Scientist: This site offers exposed strand backbone, small nonpolar patches and scattered charges. How does a nanobody satisfy those polar groups while fitting closely enough to exclude water? The target is a FimD/PapC C-terminal domain-containing protein from an unclassified Lysobacter.

Target sequence: MRFSIQKIRAAVLILHDAAGQALPVGTRVHGPGGTDAVVGYDGEVYLESLQDHNDLRIDTPAGACRVRFDYPAHAQGIARIGPLSCAAQVSP

Starting nanobody: QVQLVESGGGLVQPGRSLRLSCAASGYTITYNWMAWYRQAPGKQRELVASIWSSGAANYADSVKGRFTISRDNGKNTVYLQMNSLKPEDTAVYYCNVNSSGYWGQGTQVTVSS

This is the structural model for those sequences.
Amino acid sequence: MRFSIQKIRAAVLILHDAAGQALPVGTRVHGPGGTDAVVGYDGEVYLESLQDHNDLRIDTPAGACRVRFDYPAHAQGIARIGPLSCAAQVSP
Amino acid sequence: QVQLVESGGGLVQPGRSLRLSCAASGYTITYNWMAWYRQAPGKQRELVASIWSSGAANYADSVKGRFTISRDNGKNTVYLQMNSLKPEDTAVYYCNVNSSGYWGQGTQVTVSS
Repeated sequence: MRFSIQKIRAAVLILHDAAGQALPVGTRVHGPGGTDAVVGYDGEVYLESLQDHNDLRIDTPAGACRVRFDYPAHAQGIARIGPLSCAAQVSP
Repeated sequence: QVQLVESGGGLVQPGRSLRLSCAASGYTITYNWMAWYRQAPGKQRELVASIWSSGAANYADSVKGRFTISRDNGKNTVYLQMNSLKPEDTAVYYCNVNSSGYWGQGTQVTVSS
């Protein structure tokens, strides 16, 4: 059976804080197109509709942080991307 | 603990070159957007160059054509090649991941005759 001709850029992101620890279960990730996703176990979050270059805001208990990453060229199926480092901003 | 350690700074004359290194430990840089920032005395920290995991790079207008950012994922290191240095490039240079709030000590670059 031929699956959809749509090209889906979906991934599981592995999200860590500055200490190298997985972000907590329940952490909110602001996904593409304004859709939210929630971090599960082991810092993992599933997202669809990713772009070639992605810049996502994450709301952690320590504050907001960002992850910036590429979607892998020629990925097949759901990519696994990470660990990505997301440390809350601290003004100088 | 995640660490980023900058090195390669120094005192050089205008028109000379320096190569900065940023060694990461406690995580791998492979998937992460990486950047160099600089801060001159009395000024705000500013983005100088950035590089995506794919190798695609962006530069501040003030350094285009003179500076080159690169990454070596195997050595877990990001570089900044700085050519044709000018006095206005004098600053402490910092590397950073994903615009994080975590900053190291940086490396001093001083361009003076």

Colleague: Its three CDR loops meet the target around Val67 to Asp70 and Ile81 to Ala87. Numbering is sequential along each chain, without an antibody scheme. All structures and binding effects here are computed, not measured, and may be mistaken.

Scientist: The first step is N32R with S54V. The binder's Asn32 hydrogen-bonds to the backbone of target Pro83 and Ser85 and rests on Leu84, while its Ser54 bonds to target Asp70 through backbone and side chain.

Colleague: The modelled interaction gets much weaker, with no reliable pose. Arginine may be too long to replace asparagine, and valine lacks serine's hydroxyl, but their effects are inseparable.

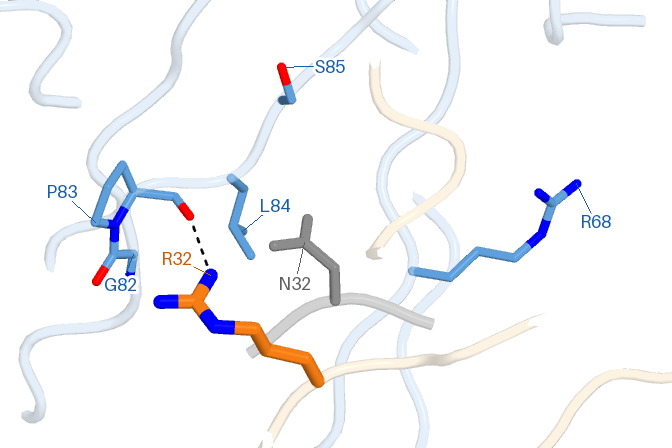
N32R near target Pro83, Leu84 and Ser85, with the old side chain gray, the new one orange and target residues blue. In every panel, a dashed line is a polar contact in that particular model; the text goes by what most predictions agree on, which may be fewer bonds.

Scientist: What about W33Y and W52Y? Trp33 lies against target Arg68 and pairs with its backbone. Trp52 covers target His53, Asn54, Arg68, Phe69 and Asp70.

Colleague: Again the predicted interaction is far weaker, and placement is uncertain. Shrinking both rings may remove too much packing around target Arg68.

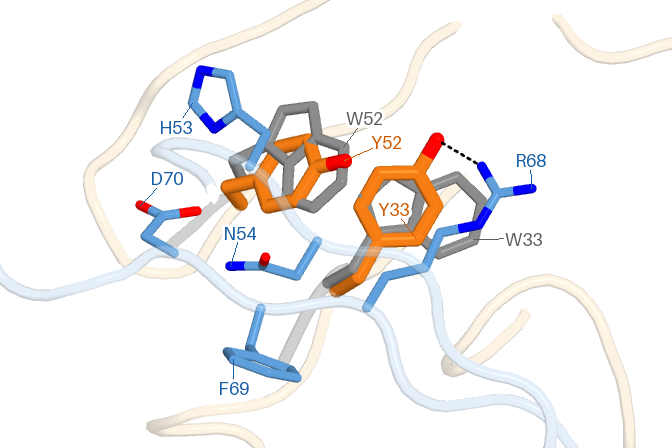
W52Y and W33Y with target His53, Asn54, Arg68, Phe69 and Asp70.

Scientist: Next come Y31N and V97F. Tyr31 touches target Ile81 and Gly82, and Val97 touches target Ser85.

Colleague: They weaken the modelled interaction. Asn31 bonds to the target's Gly82 backbone and Phe97 adds target Ala87, but the binder's Asn32 loses its hold on Pro83 and Leu84. The gains apparently fail to repay that disturbance.

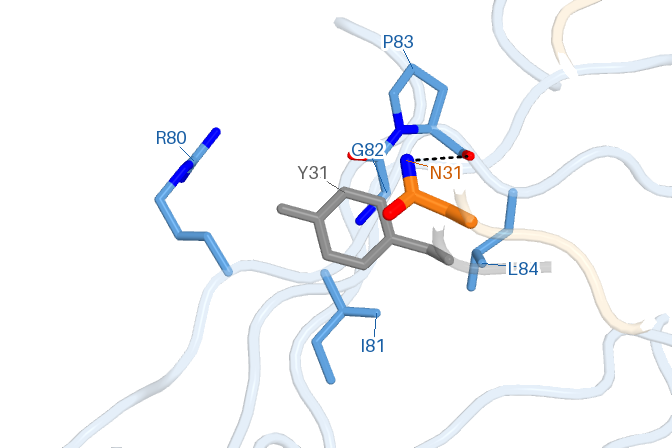
Y31N beside target Ile81, Gly82 and Pro83.

Scientist: Suppose W33Y comes with S99E. Both old residues meet target Arg68, Trp33 by packing and backbone pairing, Ser99 by a hydrogen bond.

Colleague: The modelled interaction comes out weaker. Yet Tyr33 keeps both contacts, and Glu99 forms salt bridges with target Arg66 and Arg68 and a backbone bond to Gln89. The contacts don't explain this, though exposed salt bridges often barely repay the water they displace.

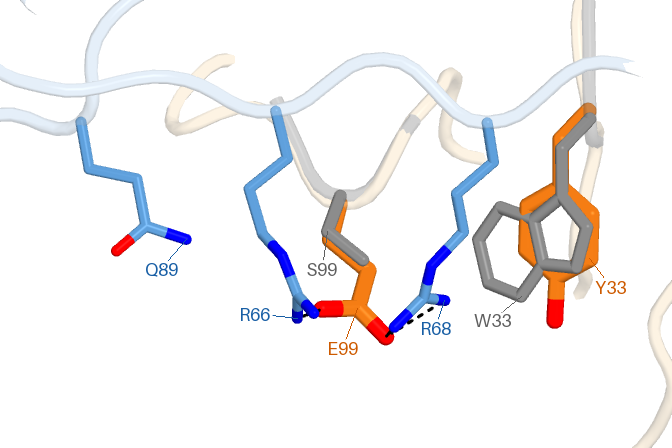
S99E and W33Y with target Arg66, Arg68 and Gln89.

Scientist: And N32F with S54A? That changes the asparagine bonded to target Pro83 and Ser85, and the serine bonded to target Asp70.

Colleague: No dependable pose emerges from a much weaker predicted interaction. Neither new side chain can hydrogen-bond, which may leave polar target groups unsatisfied at both places.

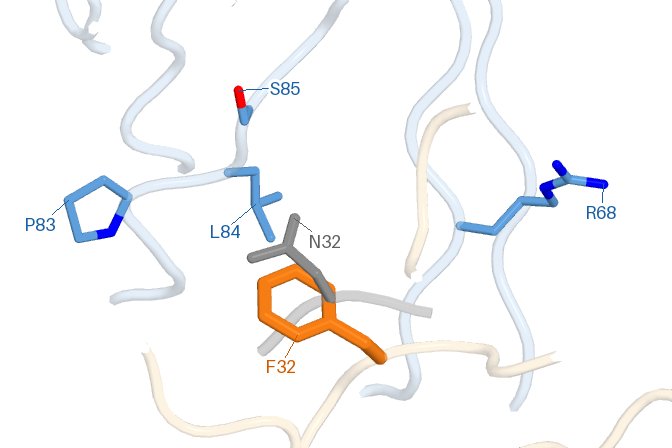
N32F near target Arg68, Pro83, Leu84 and Ser85.

Scientist: Now pair W52Y with S54V, at the ring spanning target His53, Asn54 and Arg68 to Asp70, and the serine beside Asp70.

Colleague: The interaction weakens in the model. Tyr52 no longer reaches target Asn54, and Val54 keeps the backbone bond to Asp70 but only presses against it with its side chain. A pose survives, so the earlier collapses involving these mutations probably depended partly on their partners.

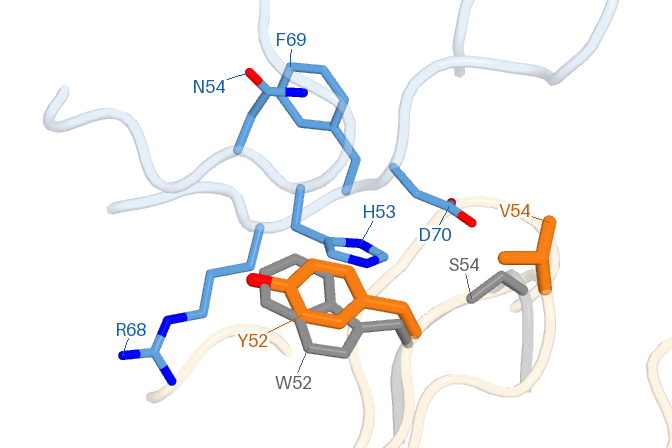
W52Y and S54V with target His53, Asn54, Phe69 and Asp70.

Scientist: How do Y31T and S53G fare? Tyr31 leans on target Ile81 and Gly82, and the binder's Ser53 bonds twice to target Asp70.

Colleague: The predicted interaction weakens sharply, leaving no trustworthy pose. Threonine covers less surface than tyrosine, and glycine may loosen CDR2. Either could be responsible.

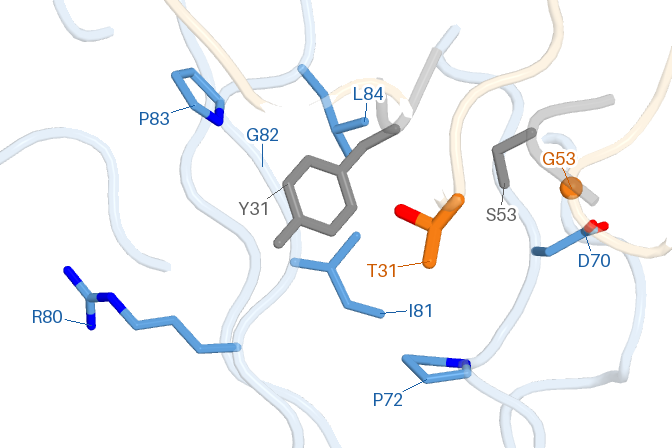
Y31T and S53G with target Asp70, Ile81 and Gly82.

Scientist: Then S53A and S99G, at the serines that hydrogen-bond to target Asp70 and Arg68, respectively?

Colleague: The modelled interaction gets stronger, and this becomes the current lead. Ala53 retains the backbone bond to target Asp70, Gly99 only grazes Arg68 and Gln89, and the binder's Val97 leaves Ser85. Fewer contacts don't explain a gain. Perhaps smaller residues let the loops settle, and the two hydroxyls appear dispensable.

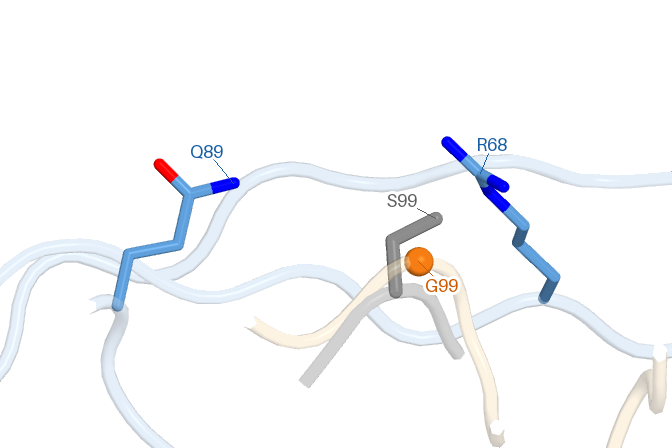
S99G near target Arg68 and Gln89.

Scientist: From that lead, take Y27H and Y102Q. Tyr27 sits against target Ser85, and Tyr102 against target Ala18 and Ala87.

Colleague: Together they strengthen the modelled interaction, so both join the current lead. His27 spans target Pro83, Leu84 and Ser85, while Gln102 keeps only Ala87. The binder's Thr28 and Tyr31 now reach Pro83 too. The smaller ring may let CDR1 nestle closer, though neither mutation is tested alone.

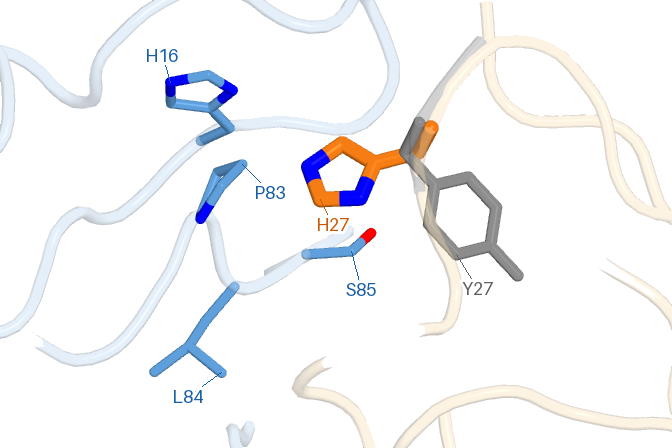
Y27H with target His16, Pro83, Leu84 and Ser85.

Scientist: What do T28I and G101S do? Thr28 rests on target Pro83, and Gly101 just brushes target Gln89.

Colleague: The result is a weaker modelled interaction. Ser101 bonds to the target's Ala88 backbone and touches Val90, but Ile28 hardly meets Pro83. The binder's Tyr31 also loses Pro83, and Trp52 loses target Asn54. Gains at the edge may come at the expense of the central fit.

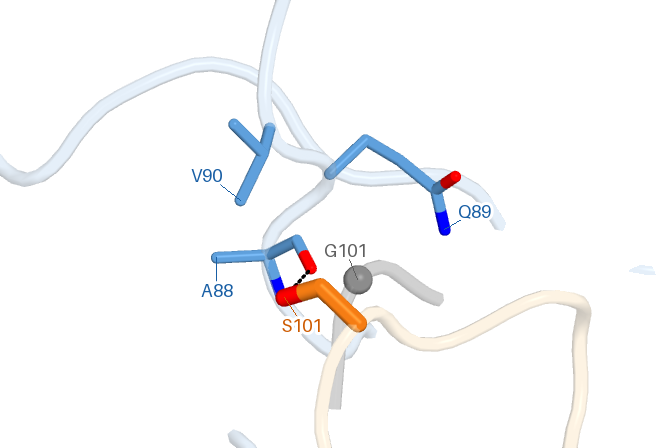
G101S beside target Ala88, Gln89 and Val90.

Scientist: Consider Y31N with W52N. Tyr31 now covers target Gly82 and Pro83, and Trp52 still covers its patch around target Phe69.

Colleague: The predicted interaction is much weaker, with no convincing placement. Two small amides probably cannot replace the surface that two aromatic rings bury.

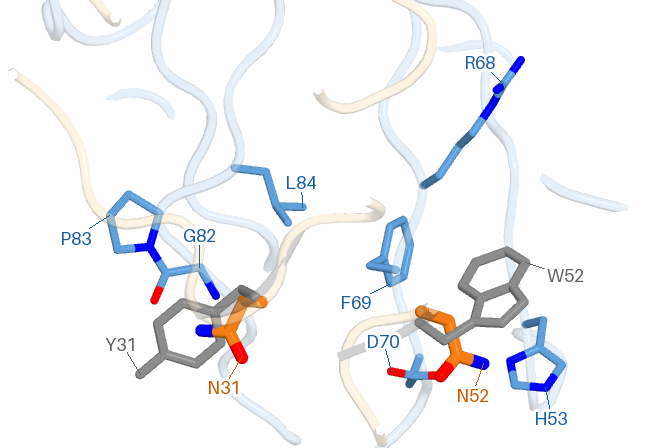
W52N and Y31N laid onto the earlier design's pose, near target His53, Phe69, Gly82 and Pro83.

Scientist: And T28N with N32E? Thr28 touches target Pro83, while Asn32 bonds to the Pro83 and Ser85 backbone and touches Leu84.

Colleague: Here the modelled interaction weakens. Glu32 keeps target Leu84 and Ser85 but loses the Pro83 bond, plausibly because a carboxylate cannot donate hydrogen as an amide does. Asn28 and Tyr31 slip from Pro83, and the binder's Val2 leaves target Ala18. New bonds from the binder's Asn98 to target Arg66 and Arg68 apparently don't compensate.

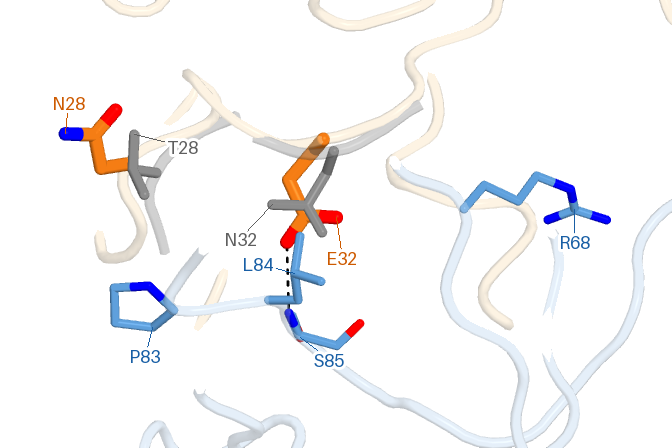
N32E and T28N with target Pro83, Leu84 and Ser85.

Scientist: What happens with Y31W and A53T? Tyr31 lies over target Gly82 and Pro83, and Ala53 makes a backbone bond to target Asp70.

Colleague: The model gives a far weaker interaction. Trp31 touches target Ile81 and bonds to the Gly82 backbone, and Thr53 adds a bond to Asp70. However, Trp31 and Thr28 both miss Pro83. The added bulk may displace the loops, though the contacts hardly explain so large a drop.

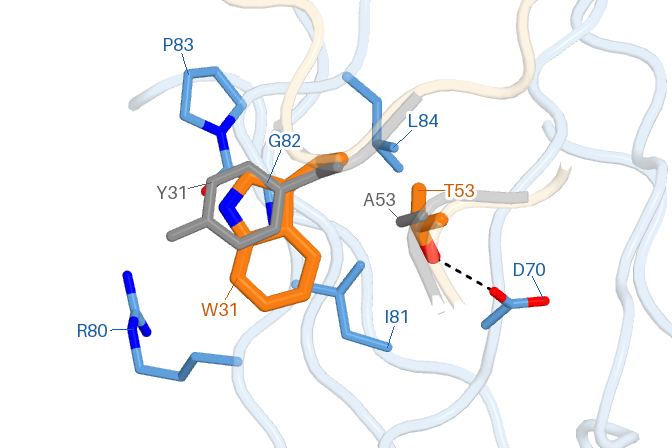
Y31W and A53T with target Asp70, Ile81, Gly82 and Pro83.

Scientist: Take W33L and G99N. Trp33 has its packing and backbone pairing with target Arg68, which Gly99 scarcely touches.

Colleague: The modelled interaction becomes considerably weaker. Leu33 keeps both contacts and Asn99 settles against target Arg68, but the binder's Tyr31 and Asn32 lose Pro83, and Val2 loses its packing on Ala18. Reshaping the surface against Arg68 may shift the whole nanobody.

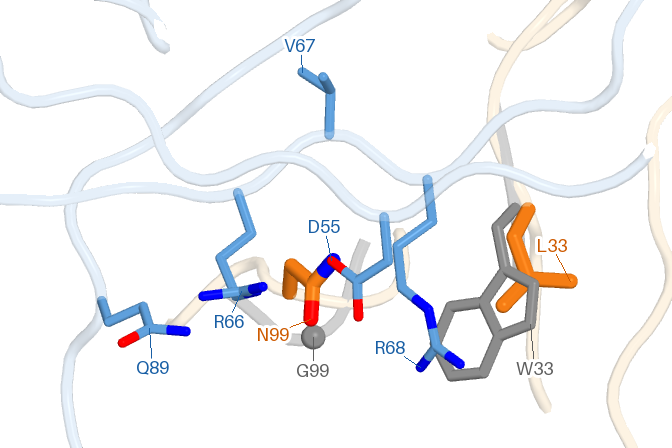
G99N and W33L with target Arg66, Val67 and Arg68.

Scientist: How about S54T and N98F? Ser54 bonds to target Asp70. Asn98 touches target Val67 and Arg68 and bonds to the backbone of Arg68 and Ser85.

Colleague: The predicted interaction gets much weaker, and the pose is unreliable. Threonine keeps a hydroxyl, whereas phenylalanine cannot bridge two strands with hydrogen bonds. That makes N98F the likelier cause, without isolating it.

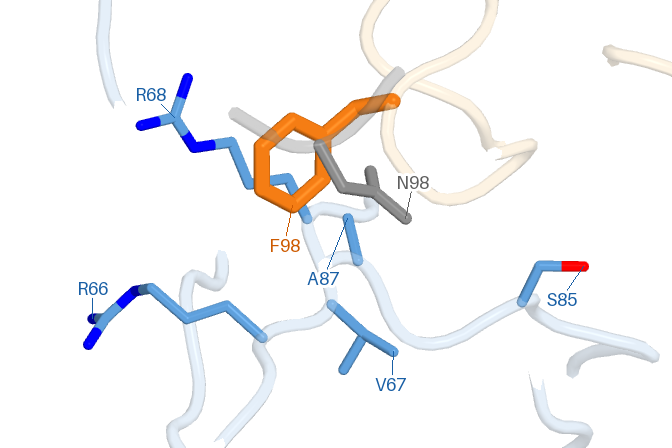
N98F near target Val67, Arg68 and Ser85.

Scientist: And T28D with Y31S? Both old residues touch target Pro83, and Tyr31 also touches Gly82.

Colleague: That pair weakens the modelled interaction. Asp28 still meets target Pro83, while Ser31 touches Gly82 and bonds to its backbone but leaves Pro83. A hydrogen bond seems a poor substitute for the ring's coverage.

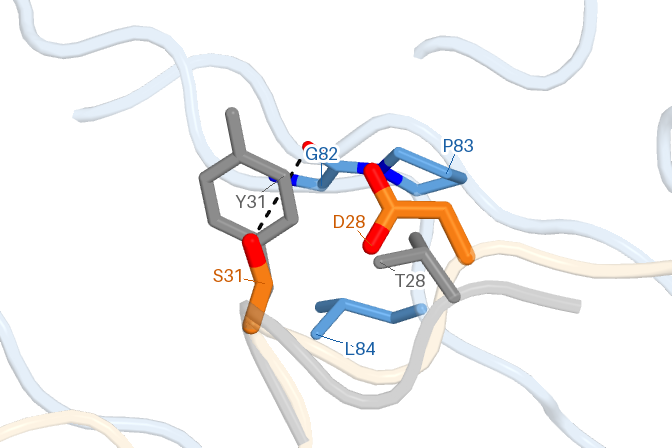
Y31S and T28D with target Gly82, Pro83 and Leu84.

Scientist: Which design comes out best overall?

Colleague: The one carrying Y27H, S53A, S99G and Y102Q. Its modelled interaction is much stronger than the starting design's, and its interface is confidently predicted.

Final nanobody: QVQLVESGGGLVQPGRSLRLSCAASGHTITYNWMAWYRQAPGKQRELVASIWASGAANYADSVKGRFTISRDNGKNTVYLQMNSLKPEDTAVYYCNVNGSGQWGQGTQVTVSS

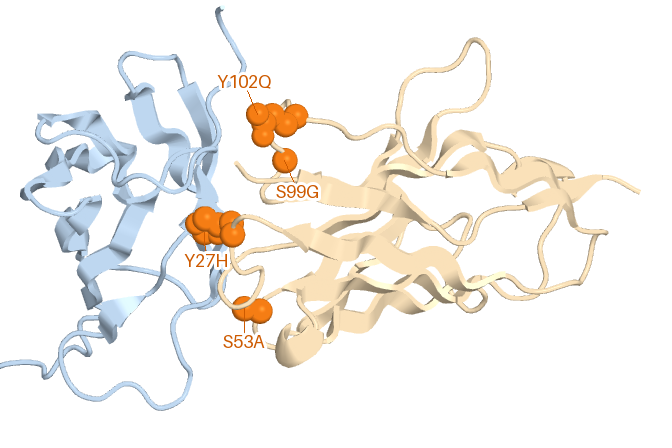
The whole final complex, with the target pale blue, the binder pale orange and side chains that differ from the start as orange spheres.

Scientist: So what does this target want from a binder?

Colleague: The predictions favor short polar side chains at the anchors: the binder's Asn32 and Asn98 for the target backbone at Pro83, Ser85 and Arg68, and Ser54 for target Asp70. They favor broad rings at binder positions 33 and 52, with tryptophans around target Arg68, and His27, Thr28 and Tyr31 gathered on target Pro83. Small residues suit binder positions 53 and 99, here alanine and glycine, and glutamine serves at 102.

Since the mutations come in pairs, these preferences are inferences. They argue against bulky or charged replacements for the asparagines, shrinking the tryptophans, and adding peripheral hydrogen bonds at the cost of the fit around target Pro83.